# Side-chain changes in a minibinder against RPAC2

The surface covered by this binder was a patch of neighbouring helices on RPAC2, a subunit shared by RNA polymerases I and III, here from winged insects (Pterygota). One helix came from early in the target's sequence and a longer one from near its end, and together they presented a mixture of hydrophobic, polar and charged side chains. The binder, an 85-residue miniprotein, lay across them using its first two helices and the connecting loop.

Target sequence: MKISELPGDEESGLTCRTYVFQDESHTLGNALKCIINRYDDVDFCGYTVPHPAESKMHFRIQTKETPALEVLKRGLKDLQKVCDHTIDLFEKEVKEFNKT

Starting binder sequence: SMYDKDMYKVFAKAVLEDLAQIPKDATNDEIAGLIIMFFKKFRAKAKSEAEAKKIKEHEDKILKILSKTKDQKEFEKVLRQKINS

Predicted starting complex, target first:
């Protein structure tokens, strides 16, 4: 996953940033937005797909105090945990199914 | 195959468990994103094209239910009905 930071927010300190995800679109944008919106310190979280043909997604985070980069890192880790927990549950159910 | 009808209920239960971990006011687009990410990880673990195709069929059935429901509460209700049928 290639992620870069869109320039132009340096005057806002560390709490407002936009990230550019390569080869991503609405699927990651919607899933990550859902996860990050759980956080109490997040004022705004949203995404756009500015040019669908270019396979880029712009993801914006604005926080009260927590650095936006730390929120992004936590959000990606938490999204992975949600998906991995579900896979672990499924694999346990498959093992029980195969015993019968 | 074990990935036919019986595994559909297991996938539906796994999706229901995911919904317990997200905001209760999540939009259907947000829920769809989580479902697609979840099933993408399952398909990456598939040992054959036939297995990956079956996993995709289950994904498509669940997304179809989501498209017919208006919010998370209704979607969860329908999933519970499918698990219990």
């Amino acid at each position: 996953m290639k992620i870069s930071e869109l320039p132009g927010d340096e005057e806002s300190g560390l709490t407002c940033r936009t990230y550019v995800f390569q080869d991503e679109s609405h699927t990651l944008g919607n899933a990550l937005k859902c996860i990050i919106n759980r956080y109490d310190d997040v004022d705004f979280c949203g995404y756009t797909v500015p040019h669908p043909a270019e396979s880029k997604m712009h993801f914006r985070i604005q926080t009260k105090e927590t650095p936006a980069l730390e929120v992004l890192k936590r959000g990606l880790k938490d999204l992975q945990k949600v998906c991995d927990h579900t896979i672990d549950l499924f694999e346990k159910e498959v093992k029980e199914f195969n015993k019968t | 195959s074990m990935y036919d009808k019986d595994m559909y209920k297991v996938f539906a239960k796994a999706v229901l468990e995911d919904l317990a971990q997200i905001p209760k006011d999540a939009t259907n687009d947000e829920i769809a994103g989580l479902i697609i990410m979840f099933f993408k990880k399952f398909r990456a673990k598939a040992k054959s094209e036939a297995e990956a195709k079956k996993i995709k069929e289950h994904e498509d059935k669940i997304l179809k239910i989501l498209s017919k429901t208006k919010d998370q509460k209704e979607f969860e209700k329908v999933l519970r009905q499918k698990i219990n049928s």

Every structure and every effect on binding described here was predicted by computer, with nothing measured. Each variant was made from the working design, meaning the best design up to that point, and was compared with it.

1. Lysine in place of Glu30, in the binder's second helix, was predicted to be severely damaging. The glutamate had rested against the target's Lys33 and Cys34 and formed a salt bridge with Lys33. With lysine there, the binder could not be placed reliably on the target, so no new contacts could be read. Reversing the charge probably turned an attraction into a repulsion. The starting sequence remained the working design.

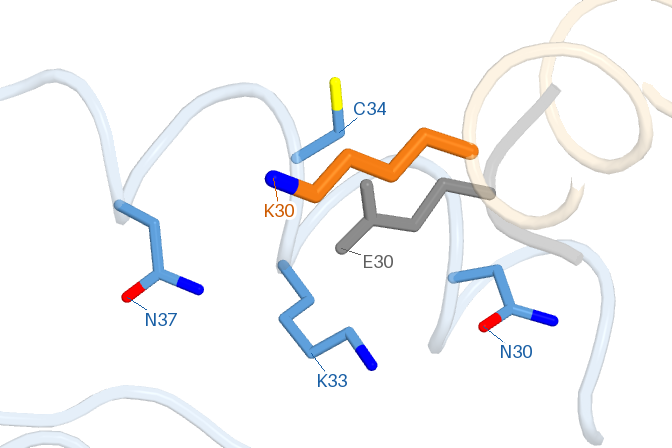
Lysine (orange) in place of the binder's Glu30 (gray), with target residues Asn30, Lys33, Cys34 and Asn37 in blue. In every panel, a dashed line is a polar contact in that particular model; the text follows the consensus of the predictions, so the two can differ.

2. Glutamate in place of Leu34, a turn further along the same helix, was also predicted to be highly damaging. The leucine had sat against a nonpolar patch formed by the target's Ala31, Cys34 and Ile35, and the variant gave no trustworthy bound arrangement. A carboxylate is costly to remove from water, and this patch likely offered little in return. Leucine stayed.

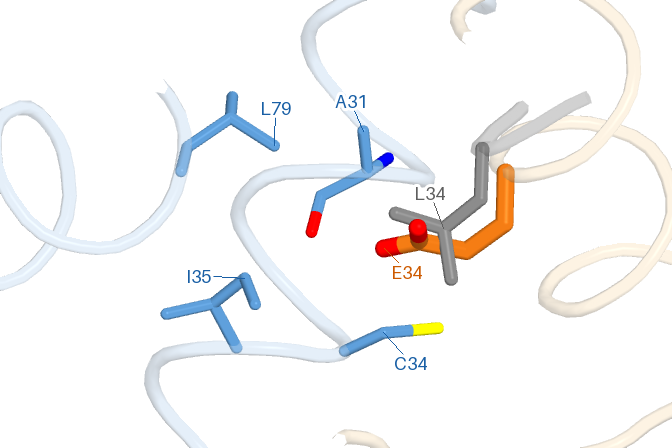
Glutamate in place of the binder's Leu34, shown with the target's Ala31, Cys34, Ile35 and Leu79.

3. Serine in place of Gly33, in the binder's second helix, was predicted to be damaging. Glycine had only grazed the target's Thr27, Asn30 and Ala31, whereas serine pressed against Thr27 and Ala31. Contacts appeared elsewhere too, including one between the binder's Met37 and the target's Leu79, so the contacts alone did not explain the result. One possibility is that the hydroxyl entered a close-fitting spot without finding a hydrogen-bond partner. The mutation was dropped.

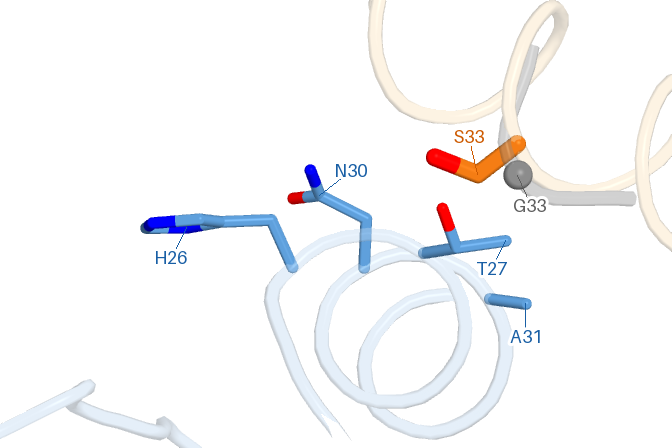
Serine in place of the binder's Gly33, beside target residues His26, Thr27, Asn30 and Ala31.

4. Leucine in place of Phe38, again in the second helix, was predicted to be strongly advantageous. The phenylalanine had touched the target's Thr86 and Ile87, and leucine kept only Thr86. Elsewhere, the binder's Ala14 met the target's Phe90, and its Gln21 gained hydrogen bonds to the target's Thr86 and the backbone of Val82. The binder's Lys41 lost a salt bridge to the target's Asp84, and its Phe42 lost touch with Ile87. The smaller hydrophobic side chain may have let the first helix settle more closely against the target. This variant became the working design.

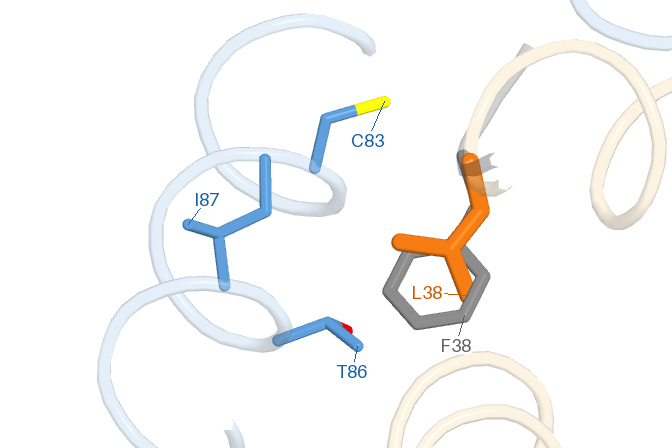
Leucine in place of the binder's Phe38, with the target's Cys83, Thr86 and Ile87.

5. With serine in place of the new Leu38, the predicted effect was severely damaging. Serine still reached the target's Thr86, but the binder's Gln21 lost its recently gained hydrogen bonds, and its Val10 parted from the target's Phe90. New contacts, such as the binder's Ala14 with the target's Leu89, did not compensate. Shrinking the side chain evidently had a limit, and the position seemed to need moderate nonpolar bulk. Leucine was retained.

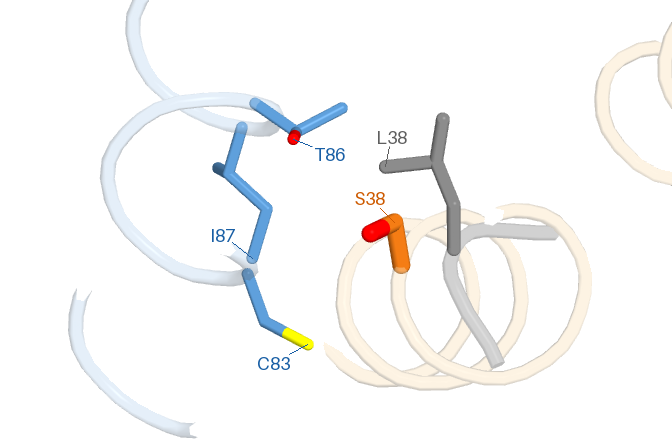
Serine in place of the binder's Leu38, with the target's Cys83, Thr86 and Ile87.

6. Isoleucine in place of Met37, in the binder's second helix, was predicted to be advantageous. In the working design, methionine had contacted the target's Leu28 and Leu79. Isoleucine lay against Thr27 and Leu28, and the binder's neighbouring Leu38 picked up the target's Ile87. A shorter, branched side chain may have fitted this spot more neatly, with less flexibility to lose on binding. The mutation was carried forward alongside Leu38.

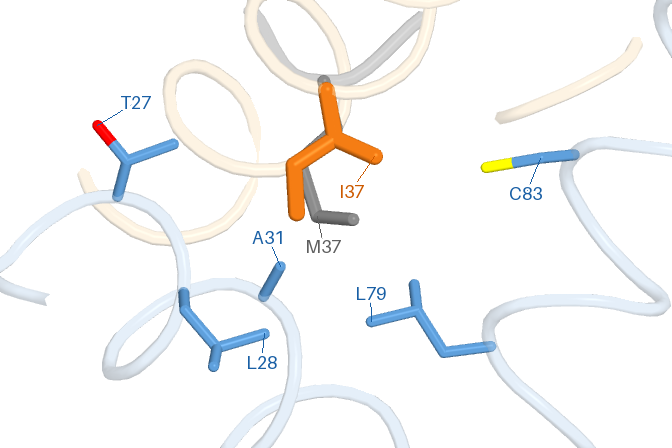
Isoleucine in place of the binder's Met37, among target residues Thr27, Leu28, Ala31, Leu79 and Cys83.

7. Tyrosine in place of Ala14, in the binder's first helix, was predicted to be highly damaging. Alanine had touched the target's Phe90. Tyrosine spread across Thr86, Leu89, Phe90 and Glu93, hydrogen bonding to Glu93 and to the backbone of Leu89. However, the binder's Asp6 and Met7 both came away from the target's Phe97. The large ring may have acted as a wedge, making contacts of its own while lifting the start of the helix. Alanine stayed.

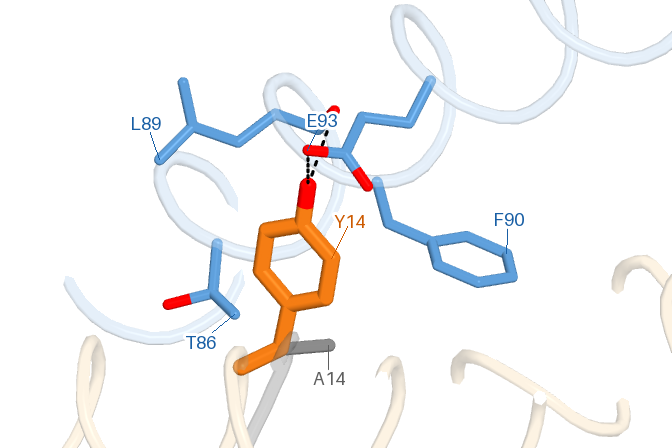
Tyrosine in place of the binder's Ala14, shown with the target's Thr86, Leu89, Phe90 and Glu93.

8. Alanine in place of the binder's Gly33 was predicted to be tolerated, with no clear change. Where glycine had skimmed the target's Thr27 and Ala31, alanine made fuller contact with both and with Asn30. The binder's Glu30 also reached Asn30, while its Ile37 lost the target's Leu28. There appeared to be room for a methyl group, which suggested that serine's difficulty lay in its hydroxyl. The working design kept glycine.

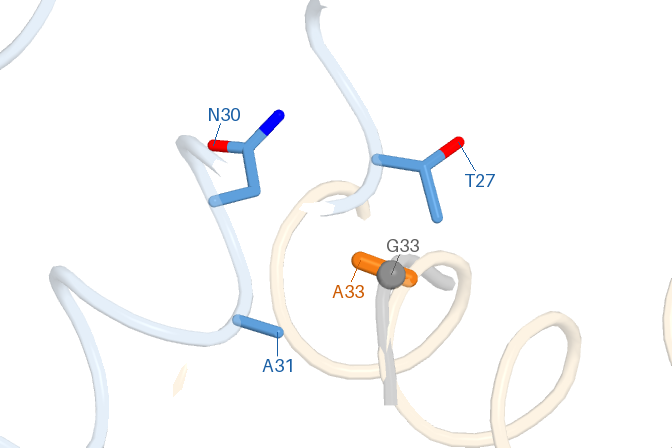
Alanine in place of the binder's Gly33, beside target residues Thr27, Asn30 and Ala31.

9. Tyrosine in place of the binder's Leu34 was predicted to be strongly damaging. In the working design, leucine had rested on the target's Ala31, and tyrosine reached Ile35 and Leu79 instead. Contacts around the binder's loop changed as well: Gln21 lost its backbone hydrogen bond to the target's Arg38 and Ile22 lost the target's Cys34, although Pro23 gained Cys34 and Asp25 formed a salt bridge with Arg38. The bulky, polar-tipped ring probably could not fit without disturbing its neighbours. The variant was set aside.

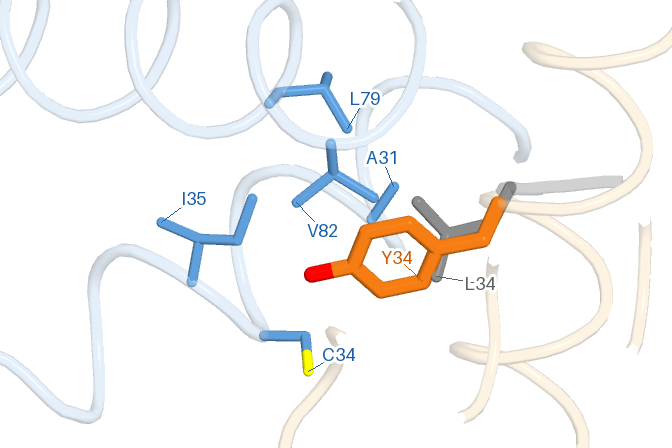
Tyrosine in place of the binder's Leu34, among the target's Ala31, Cys34, Ile35, Leu79 and Val82.

10. For histidine in place of the binder's Gly33, the predicted effect was severely damaging. Glycine's faint contact with the target gave way to a ring lying against His26, Thr27 and Asn30, with a hydrogen bond to Asn30. The binder's Ile37 lost the target's Leu28, but that had also happened with the tolerated alanine. More likely, histidine was too large for a place where the helices passed close together. Glycine remained.

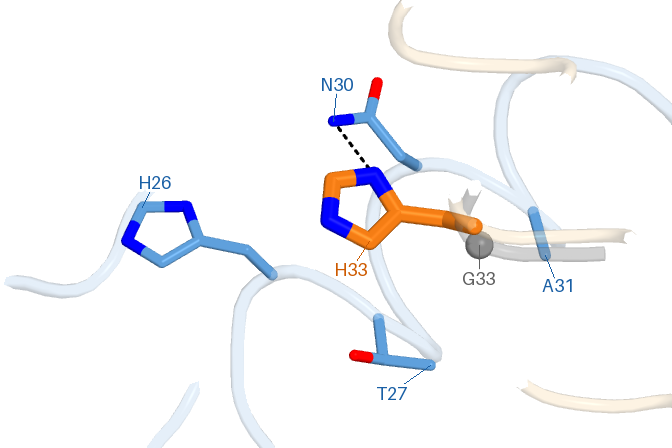
Histidine in place of the binder's Gly33, with target residues His26, Thr27, Asn30 and Ala31.

11. Glycine in place of the binder's Ala14 was predicted to be damaging. The contact with the target's Phe90 disappeared, leaving only a light brush with Thr86. Removing the methyl group probably cost useful hydrophobic contact, and glycine may also have loosened the helix. Alanine, which had now fared better than both a larger and a smaller residue, was kept.

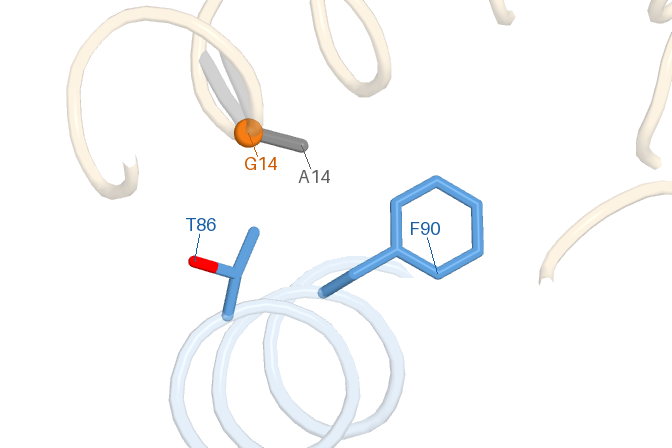
Glycine in place of the binder's Ala14, near the target's Thr86 and Phe90.

12. Glutamate in place of Phe11, in the binder's first helix, was predicted to be highly damaging. The phenylalanine had leaned on the target's Phe90, which glutamate scarcely reached. Along the helix, the binder's Met7 shifted from the target's Phe97 to Val94, its Lys13 lost a salt bridge to Glu93, and its Glu17 gained a hydrogen bond to His85. The likely cause was the exchange of an aromatic contact for a charge in hydrophobic surroundings. The working design was unchanged.

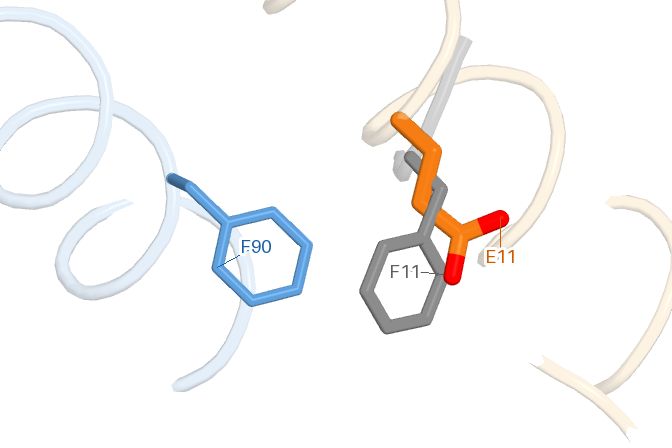
Glutamate in place of the binder's Phe11, shown with the target's Phe90.

13. Alanine in place of Lys41, in the binder's second helix, was predicted to be tolerated, leaving the design about level. Lysine had lain along the target's Cys83 and Ile87. Alanine hardly met either, and the binder's Leu38 also lost Ile87. These contacts apparently contributed little, or alanine's preference for helices offset their loss. With no clear gain, lysine stayed.

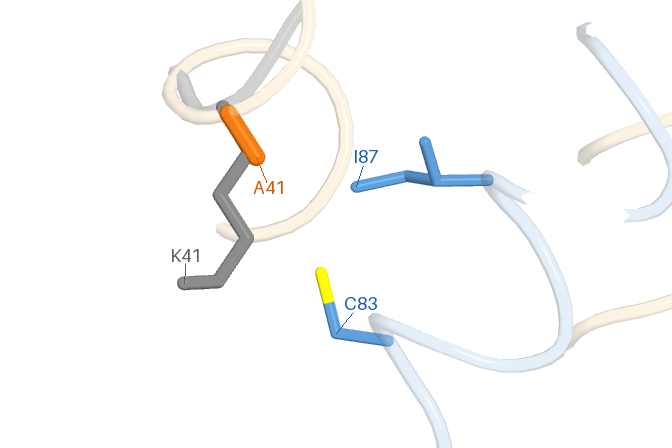
Alanine in place of the binder's Lys41, beside the target's Cys83 and Ile87.

14. Leucine in place of Val10, in the binder's first helix, was predicted to be advantageous. Valine had contacted the target's Phe90 and Glu93, and leucine kept both while extending to Val94 and Phe97. The longer side chain seemed to cover more of this hydrophobic stripe, enough to outweigh the loss of the salt bridge between the binder's Lys13 and the target's Glu93. Leu10 joined Ile37 and Leu38 in the working design.

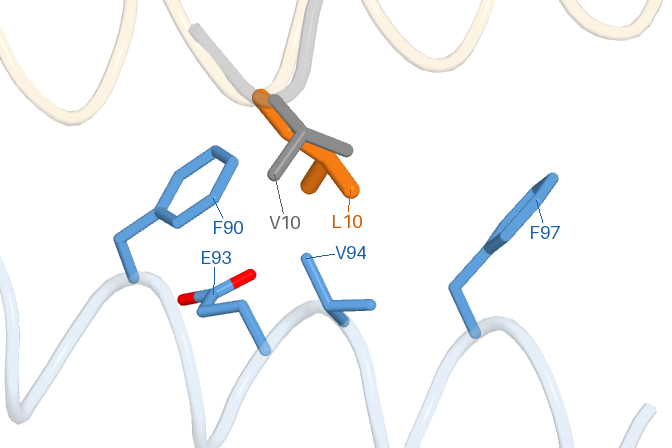
Leucine in place of the binder's Val10, with target residues Phe90, Glu93, Val94 and Phe97.

15. Methionine in place of Pro23, in the binder's loop, was predicted to be damaging. Proline had sat against the target's Arg38, whereas methionine turned to Cys34. The binder's Tyr3 and Leu10 lost the target's Phe97, and its Gln21 lost the hydrogen bond to the backbone of Val82. In exchange, the binder's Met2 reached Phe97 and its Lys13 regained the salt bridge to Glu93. Proline's rigidity may have helped the loop hold the first helix in position. The mutation was not kept.

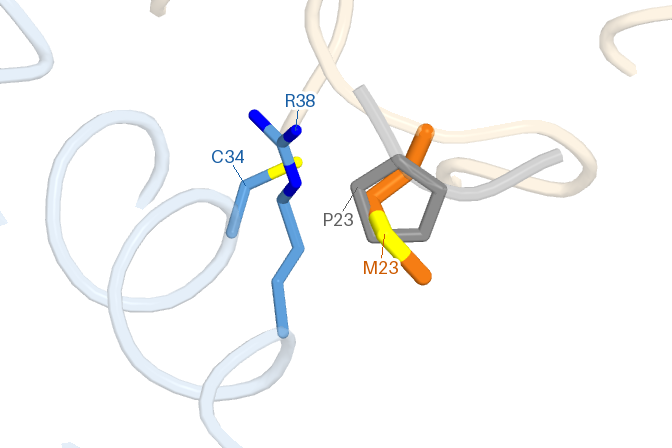
Methionine in place of the binder's Pro23, near the target's Cys34 and Arg38.

16. Tyrosine in place of the binder's Phe11 was predicted to be tolerated, making essentially no difference. Either ring rested against the target's Phe90, and no other contacts changed. Together with the glutamate variant, this suggested that the ring's nonpolar bulk mattered and that an added hydroxyl could be accommodated. Phenylalanine was retained.

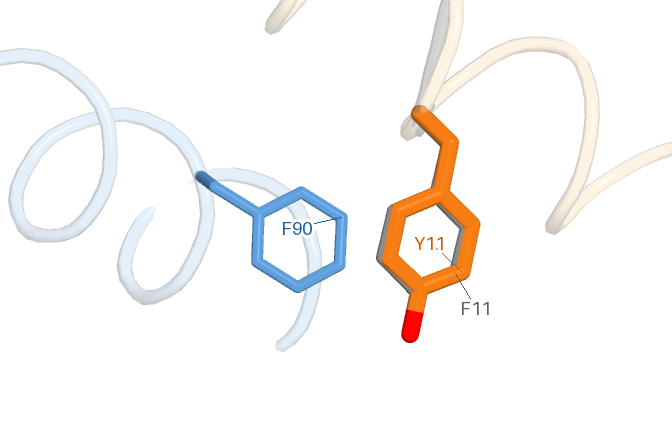
Tyrosine in place of the binder's Phe11, shown with the target's Phe90.

The best design overall carried leucine in place of Val10, isoleucine in place of Met37 and leucine in place of Phe38. It was predicted to be far better than the starting design, and its interface was modelled with confidence.

Final binder sequence: SMYDKDMYKLFAKAVLEDLAQIPKDATNDEIAGLIIILFKKFRAKAKSEAEAKKIKEHEDKILKILSKTKDQKEFEKVLRQKINS

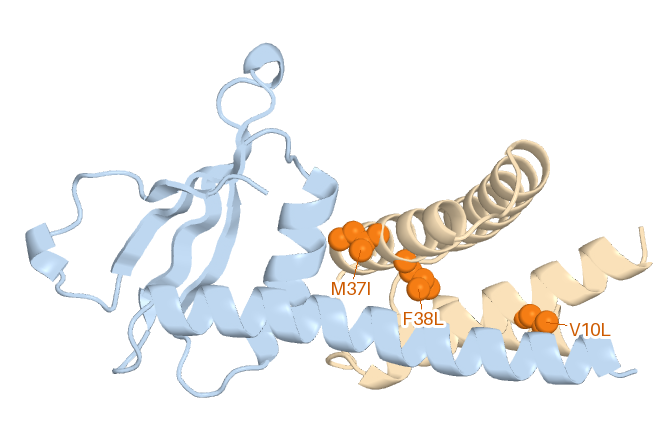
The whole final complex, with the target in pale blue, the binder in pale orange and the side chains that differ from the start as orange spheres.

For this target, the predictions favored hydrophobic side chains of closely matched size. On the binder's first helix, that meant leucine at position 10 to span the target's Phe90, Val94 and Phe97, with an aromatic ring at 11 and alanine at 14 also meeting Phe90. On the second helix, it meant leucine at 34 against the target's Ala31, isoleucine at 37 against Thr27 and Leu28, and leucine at 38 against Thr86 and Ile87, with glycine or alanine at 33.

Around that core, the predictions favored glutamate at binder position 30, opposite the target's Lys33, and proline at 23 in the loop. The binder's Glu17, Asp18 and Gln21 supplied hydrogen bonds in the final model, though none was varied, and its Lys41 appeared dispensable. The changes to avoid, by these predictions, were a positive charge at 30, a negative charge at 11 or 34, serine at 33 or 38, glycine at 14, methionine at 23, and bulky rings at 14, 33, 34 or 38, even where a ring made new contacts of its own.